# Side-chain replacements in a minibinder against an Acinetobacter Inovirus Gp2 family protein

The target is an Inovirus Gp2 family protein from Acinetobacter.

Target sequence: MYQNVQFQNNPYDQLYHEAEVLAAVDHFIQEVCLGSYDLYHQNLMIDLQKLVQSFKPIYNANFFYCNTVLIFIEVVNIVDHTLSLMPQADYDCIVCFDEMTIWHILTYIQSLSGCVKQQLIDFQQRELKNQQSLFDYTSSLINHYARLLVVRVDLSILQEYQALYNIQAFNKALDTLLRRIADQDTCFNALQGYAWALEHGVSKGYHCHLLLMYDGNVHRSGFEMGQWVGECWEQITHGCGYIFNCNHPDYMDTYKAMGTLGIGMIHRDVEHEVFNFLNYAAPYLVNCEKEQQHPRGKDKSNMRSFGKGVIDSKNRRGL

Starting binder sequence: MEEEIRRQSEAFIKAMDAMRELASKLGEEEREALFDIYKTFFKYNRDADSYEKAYEILKKLIDR

All structures and outcomes described here are computed, with effects on binding predicted from modelled interfaces rather than measured.

## R20S and R46F

Replacing binder residues R20 with serine and R46 with phenylalanine gives a predicted loss. From helix 1, R20 hydrogen-bonds to target T82 and T101 and lies against L85 and M100, whereas the short serine keeps no lasting contact. The loop residue F46 adds target W103 and T107 to the existing contact with S111. Losing the arginine's reach probably outweighs this addition, although the replacements are not tested separately. The starting design remains the template on which the next step builds.

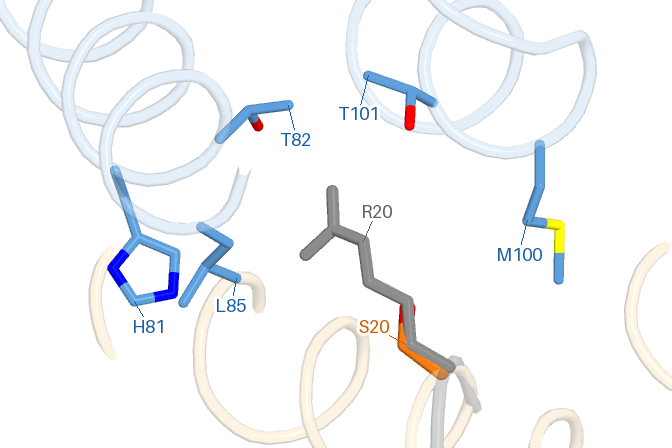
Binder replacement R20S with target H81, T82, L85, M100 and T101, showing the old side chain in gray, the new one in orange and target residues in blue. These views use one predicted model apiece and draw its polar contacts as dashes; the description keeps to bonds found in a majority of the models.

## Y51F

With Y51F in helix 3, the modelled interaction gets stronger. The tyrosine only grazes target W103 and T107, while phenylalanine settles against W103. Elsewhere, binder F12 gains contact with target H104, and binder R46 hydrogen-bonds to Q110. Removing the hydroxyl may let the ring sit more comfortably beside the tryptophan. This design becomes the template.

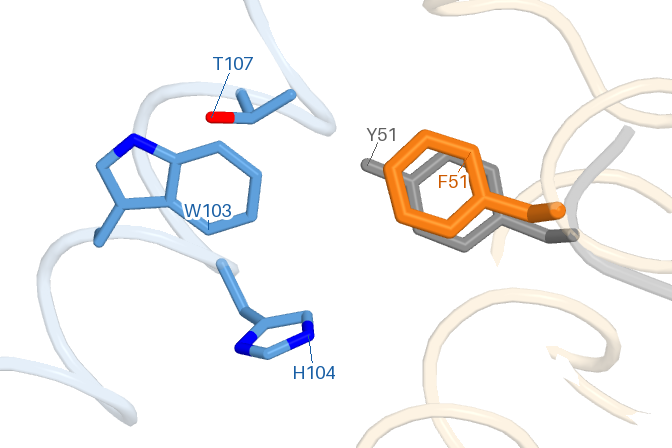
Y51F with target W103, H104 and T107.

## I13Y and A15Y

The helix 1 pair I13Y and A15Y produces a large predicted loss. Y15 forms a hydrogen bond to target H104, which alanine hardly reaches, but Y13 gives up the isoleucine's contacts with target I78 and H81. Binder I5, R6 and Q8 also lose interactions, suggesting that the added bulk disturbs the seating of the helix. Neither tyrosine is kept.

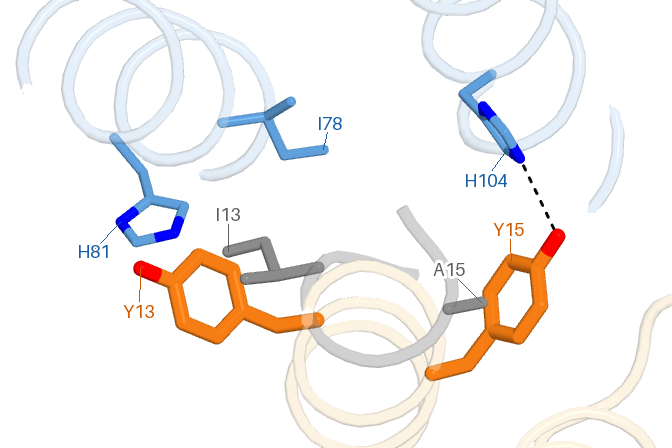
I13Y and A15Y with target I78, H81 and H104.

## Y38M

Y38M, in helix 2, leaves the modelled interaction essentially unchanged. The tyrosine rests against target W103 and H104 and hydrogen-bonds to the latter, while methionine merely brushes W103. New contacts from binder E4, I5 and M19 may compensate, so this hydrogen bond appears dispensable. The template retains Y38.

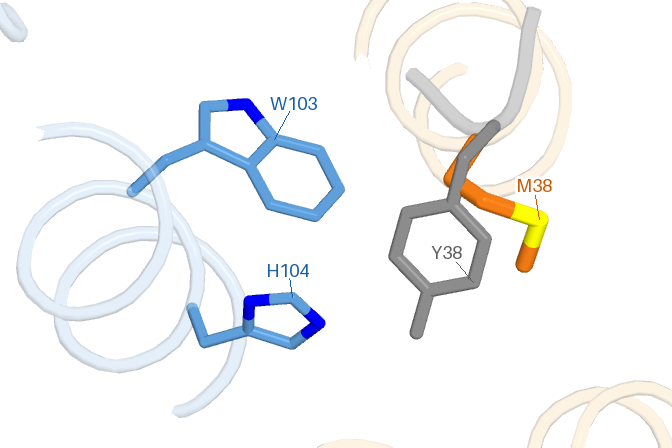
Y38M with target W103 and H104.

## E2K and F12W

Combining E2K and F12W in helix 1 brings no appreciable predicted change. Binder position 2 touches target L70 with either charge. W12 preserves the phenylalanine's contacts with target H104, T107 and Y108, reaches S111, and hydrogen-bonds to T107 and the H104 backbone. Binder M1 and R46 meanwhile lose contact with target Q118 and S111, respectively. The site seems to accommodate a larger aromatic ring, but the pair is not adopted.

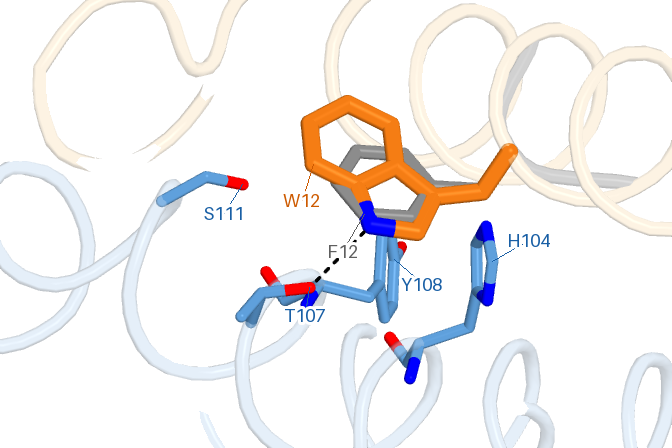
F12W with target H104, T107, Y108 and S111.

## D17W

D17W makes the modelled interaction much weaker. Tryptophan still touches target H81 but lacks the aspartate's hydrogen bond to it. One helical turn away, binder R20 gains a salt bridge with target D98 while losing its hydrogen bond to T82 and its contact with L85. The small carboxylate probably suits the histidine and leaves room for the arginine, and it stays in the template.

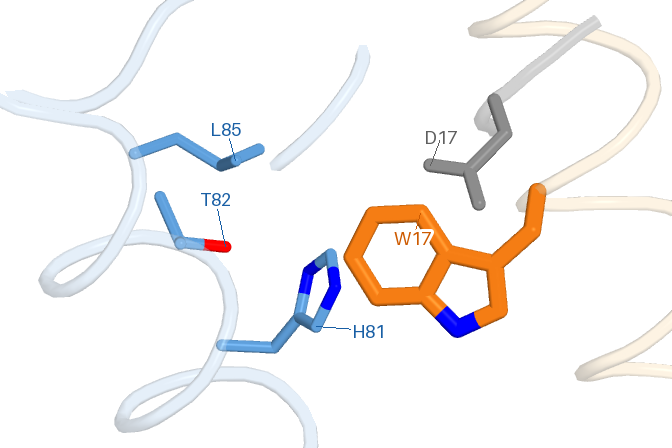
D17W with target H81, T82 and L85.

## R6K and S9F

Together, R6K and S9F in helix 1 yield a predicted gain. K6 has less contact with target E74 than the arginine does. F9 gives up the serine's hydrogen bond to E74, but still touches E74 and Y108 and extends to target N77 and I78. The ring plausibly covers a partly nonpolar surface that serine leaves open, although its contribution is not isolated. Both replacements enter the template.

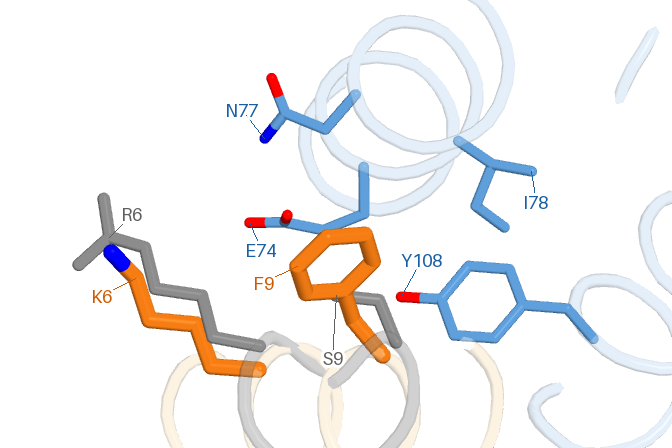
S9F and R6K with target E74, N77, I78 and Y108.

## F12P

F12P causes a large predicted loss. In the template, F12 lies against target T107, Y108 and S111; with proline, the binder cannot be placed reliably on the target at all. Proline removes the aromatic ring and lacks the backbone NH needed for helical hydrogen bonding, so both the contact surface and helix 1 probably suffer. The template is unchanged.

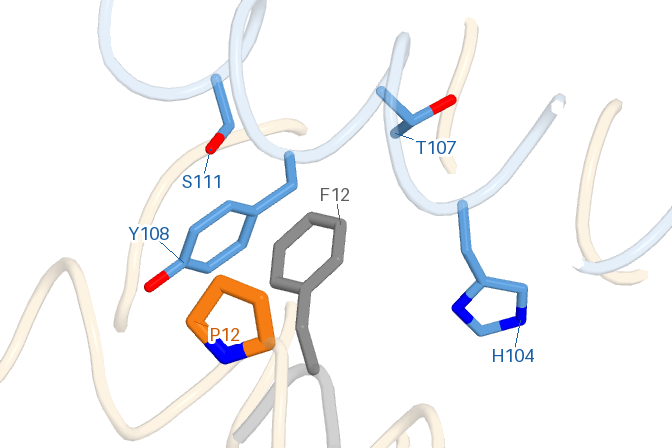
F12P with target H104, T107, Y108 and S111.

## I5N and F12H

When I5N accompanies F12H, the modelled interaction weakens sharply. Binder I5 nestles among target L70, I71 and L112 and makes a backbone hydrogen bond to Y108. Asparagine also bonds to Y108 and touches L112, but leaves L70 and I71. H12 keeps target T107 and Y108, loses S111 and hydrogen-bonds to H104. These polar groups seem poor substitutes for hydrophobic packing, though either replacement could dominate the result. Both are discarded.

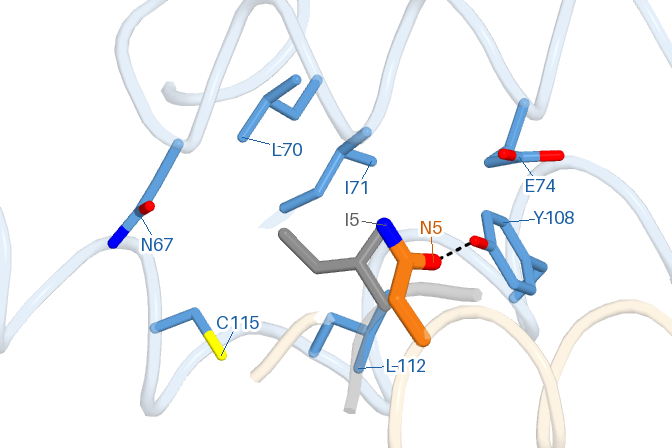
I5N with target N67, L70, I71, E74, Y108, L112 and C115.

## Q8I and M16L

A predicted loss follows Q8I and M16L, both in helix 1. I8 maintains the contacts with target Y108 and L112 but cannot reproduce the glutamine's hydrogen bond to S111. L16 touches target H104 yet no longer reaches I78, as methionine does. Either missing interaction could contribute, and neither replacement is carried forward.

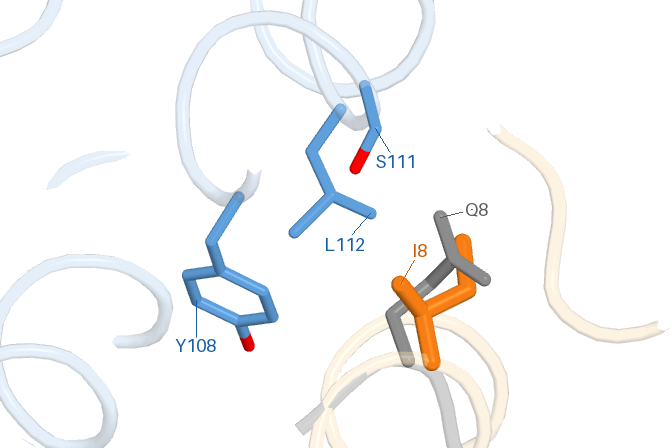
Q8I with target Y108, S111 and L112.

## M16F

With M16F alone, the modelled interaction gets weaker. The ring retains target H104 and exchanges I78 for T101. Binder I13 also loses I78, while binder F12 picks it up at the expense of T107 and S111. Since leucine likewise misses I78, a flexible, unbranched chain appears to fit this position best. The template keeps methionine.

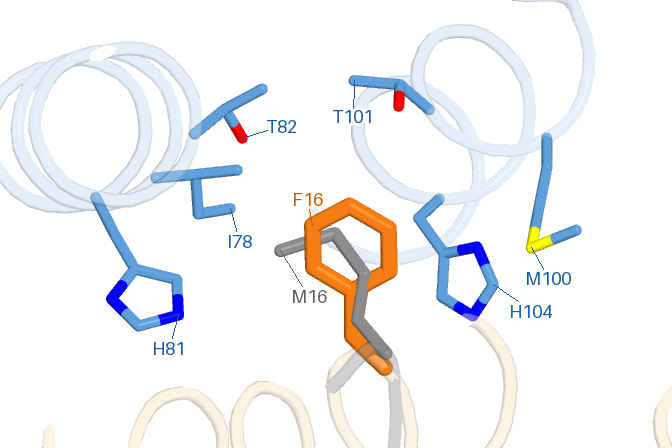
M16F with target I78, H81, T82, M100, T101 and H104.

## A23S

For A23S, the predicted outcome is about level with the template. The alanine in helix 1 has no persistent target contact, and serine only skims target M100. The position seems too peripheral for a hydroxyl to matter, and alanine is retained.

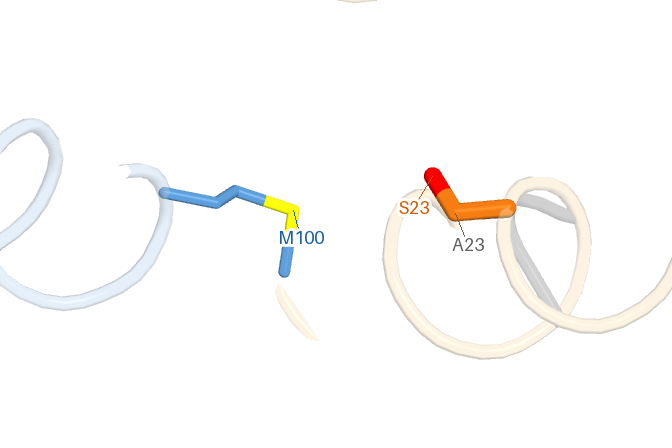
A23S with target M100.

## R64L

R64L makes little difference to the modelled interaction. Neither side chain at the binder's C terminus engages the target consistently, which probably explains why removing the charge is tolerated. The template stays as it is.

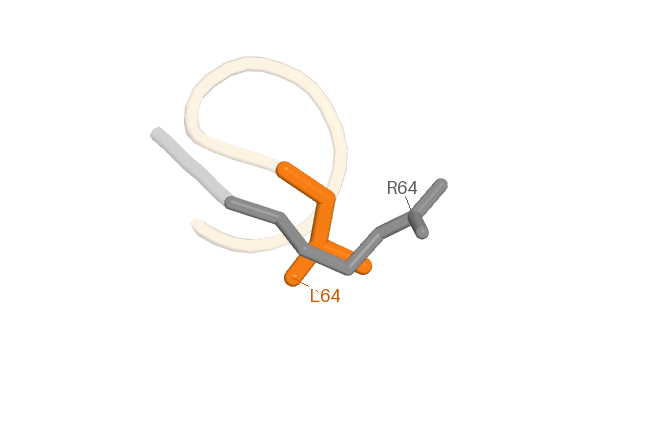
R64L, with no target residue close enough to be drawn.

## R20N and F35L

Pairing R20N with F35L results in a large predicted loss. Asparagine loses the hydrogen bonds to target T82 and T101 and scarcely reaches M100. In helix 2, L35 keeps target M100 but surrenders the phenylalanine's contacts with E99 and W103, and binder F51 also loses W103. Both new side chains appear too small for their sites, and this step is set aside.

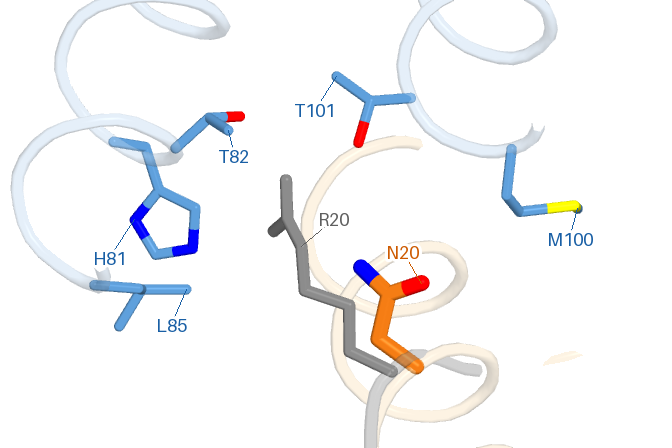
R20N with target H81, T82, L85, M100 and T101.

## F12H and F42Y

F12H with F42Y leaves the modelled interaction far weaker. H12 again hydrogen-bonds to target H104 and loses S111, while position 42 in helix 2 touches target W103 with either ring. These modest contact changes do not explain the size of the loss. Histidine's presence in both this pair and the I5N pair suggests that position 12 prefers a more hydrophobic ring, but it is never tested alone. The template keeps both phenylalanines.

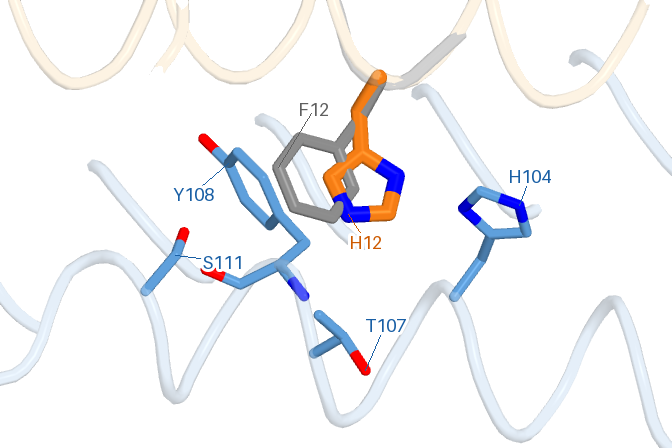
F12H with target H104, T107, Y108 and S111.

## I5F and R20Q

The combination of I5F and R20Q gives a large predicted loss. F5 retains target L70, I71 and L112 and adds C115, but the backbone hydrogen bond to Y108 disappears. Binder M1 and E2 lose contacts too, perhaps displaced by the ring. Q20 still hydrogen-bonds to target T101 but leaves T82, L85 and M100, so, like serine and asparagine, it fails to match the arginine's reach. Neither replacement is kept.

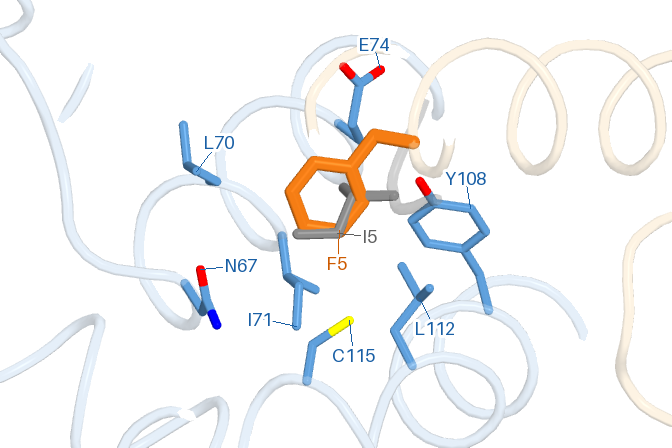
I5F with target N67, L70, I71, E74, Y108, L112 and C115.

## The resulting design

The best design carries R6K, S9F and Y51F. Its modelled interaction is much stronger than that of the starting design, and its interface is predicted with confidence.

Final binder sequence: MEEEIKRQFEAFIKAMDAMRELASKLGEEEREALFDIYKTFFKYNRDADSFEKAYEILKKLIDR

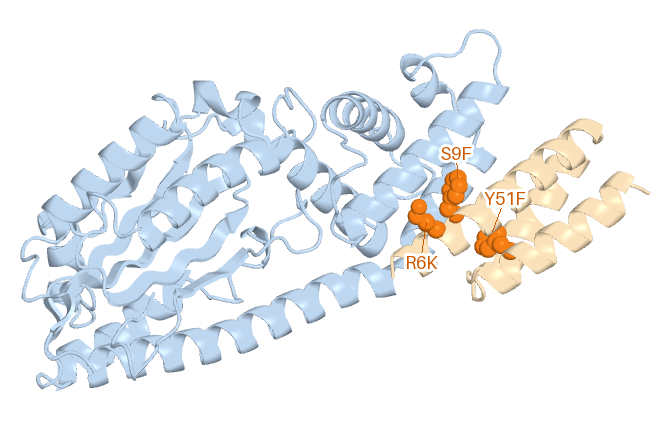
The whole final complex, with the target in pale blue, the binder in pale orange and side chains that differ from the start as orange spheres.

## What the target wants from a binder

The predictions favor a hydrophobic face along binder helix 1. It presents a branched aliphatic I5 to target L70, I71 and L112, an aromatic F9 to I78 and Y108, and a large hydrophobic ring at position 12 to T107 and Y108. A compact I13 and a flexible M16 complete the cover of target I78. Binder F35, F42 and F51 gather around target W103, with phenylalanine preferred to tyrosine at position 51.

The favored polar contacts join binder Q8 to target S111, a small acidic D17 to H81, and a long R20 to T82 and T101. Binder positions 23, 38 and 64 tolerate the replacements tried.

The predictions argue against proline at position 12, tryptophan at 17 and phenylalanine at 16. Less directly, because the evidence comes from paired replacements, they disfavor a shorter side chain at 20 or 35, histidine at 12, asparagine or phenylalanine at 5, and tyrosines at 13 and 15 together. On this surface, a new hydrogen bond does not appear to repay the loss of well-fitted hydrophobic contact.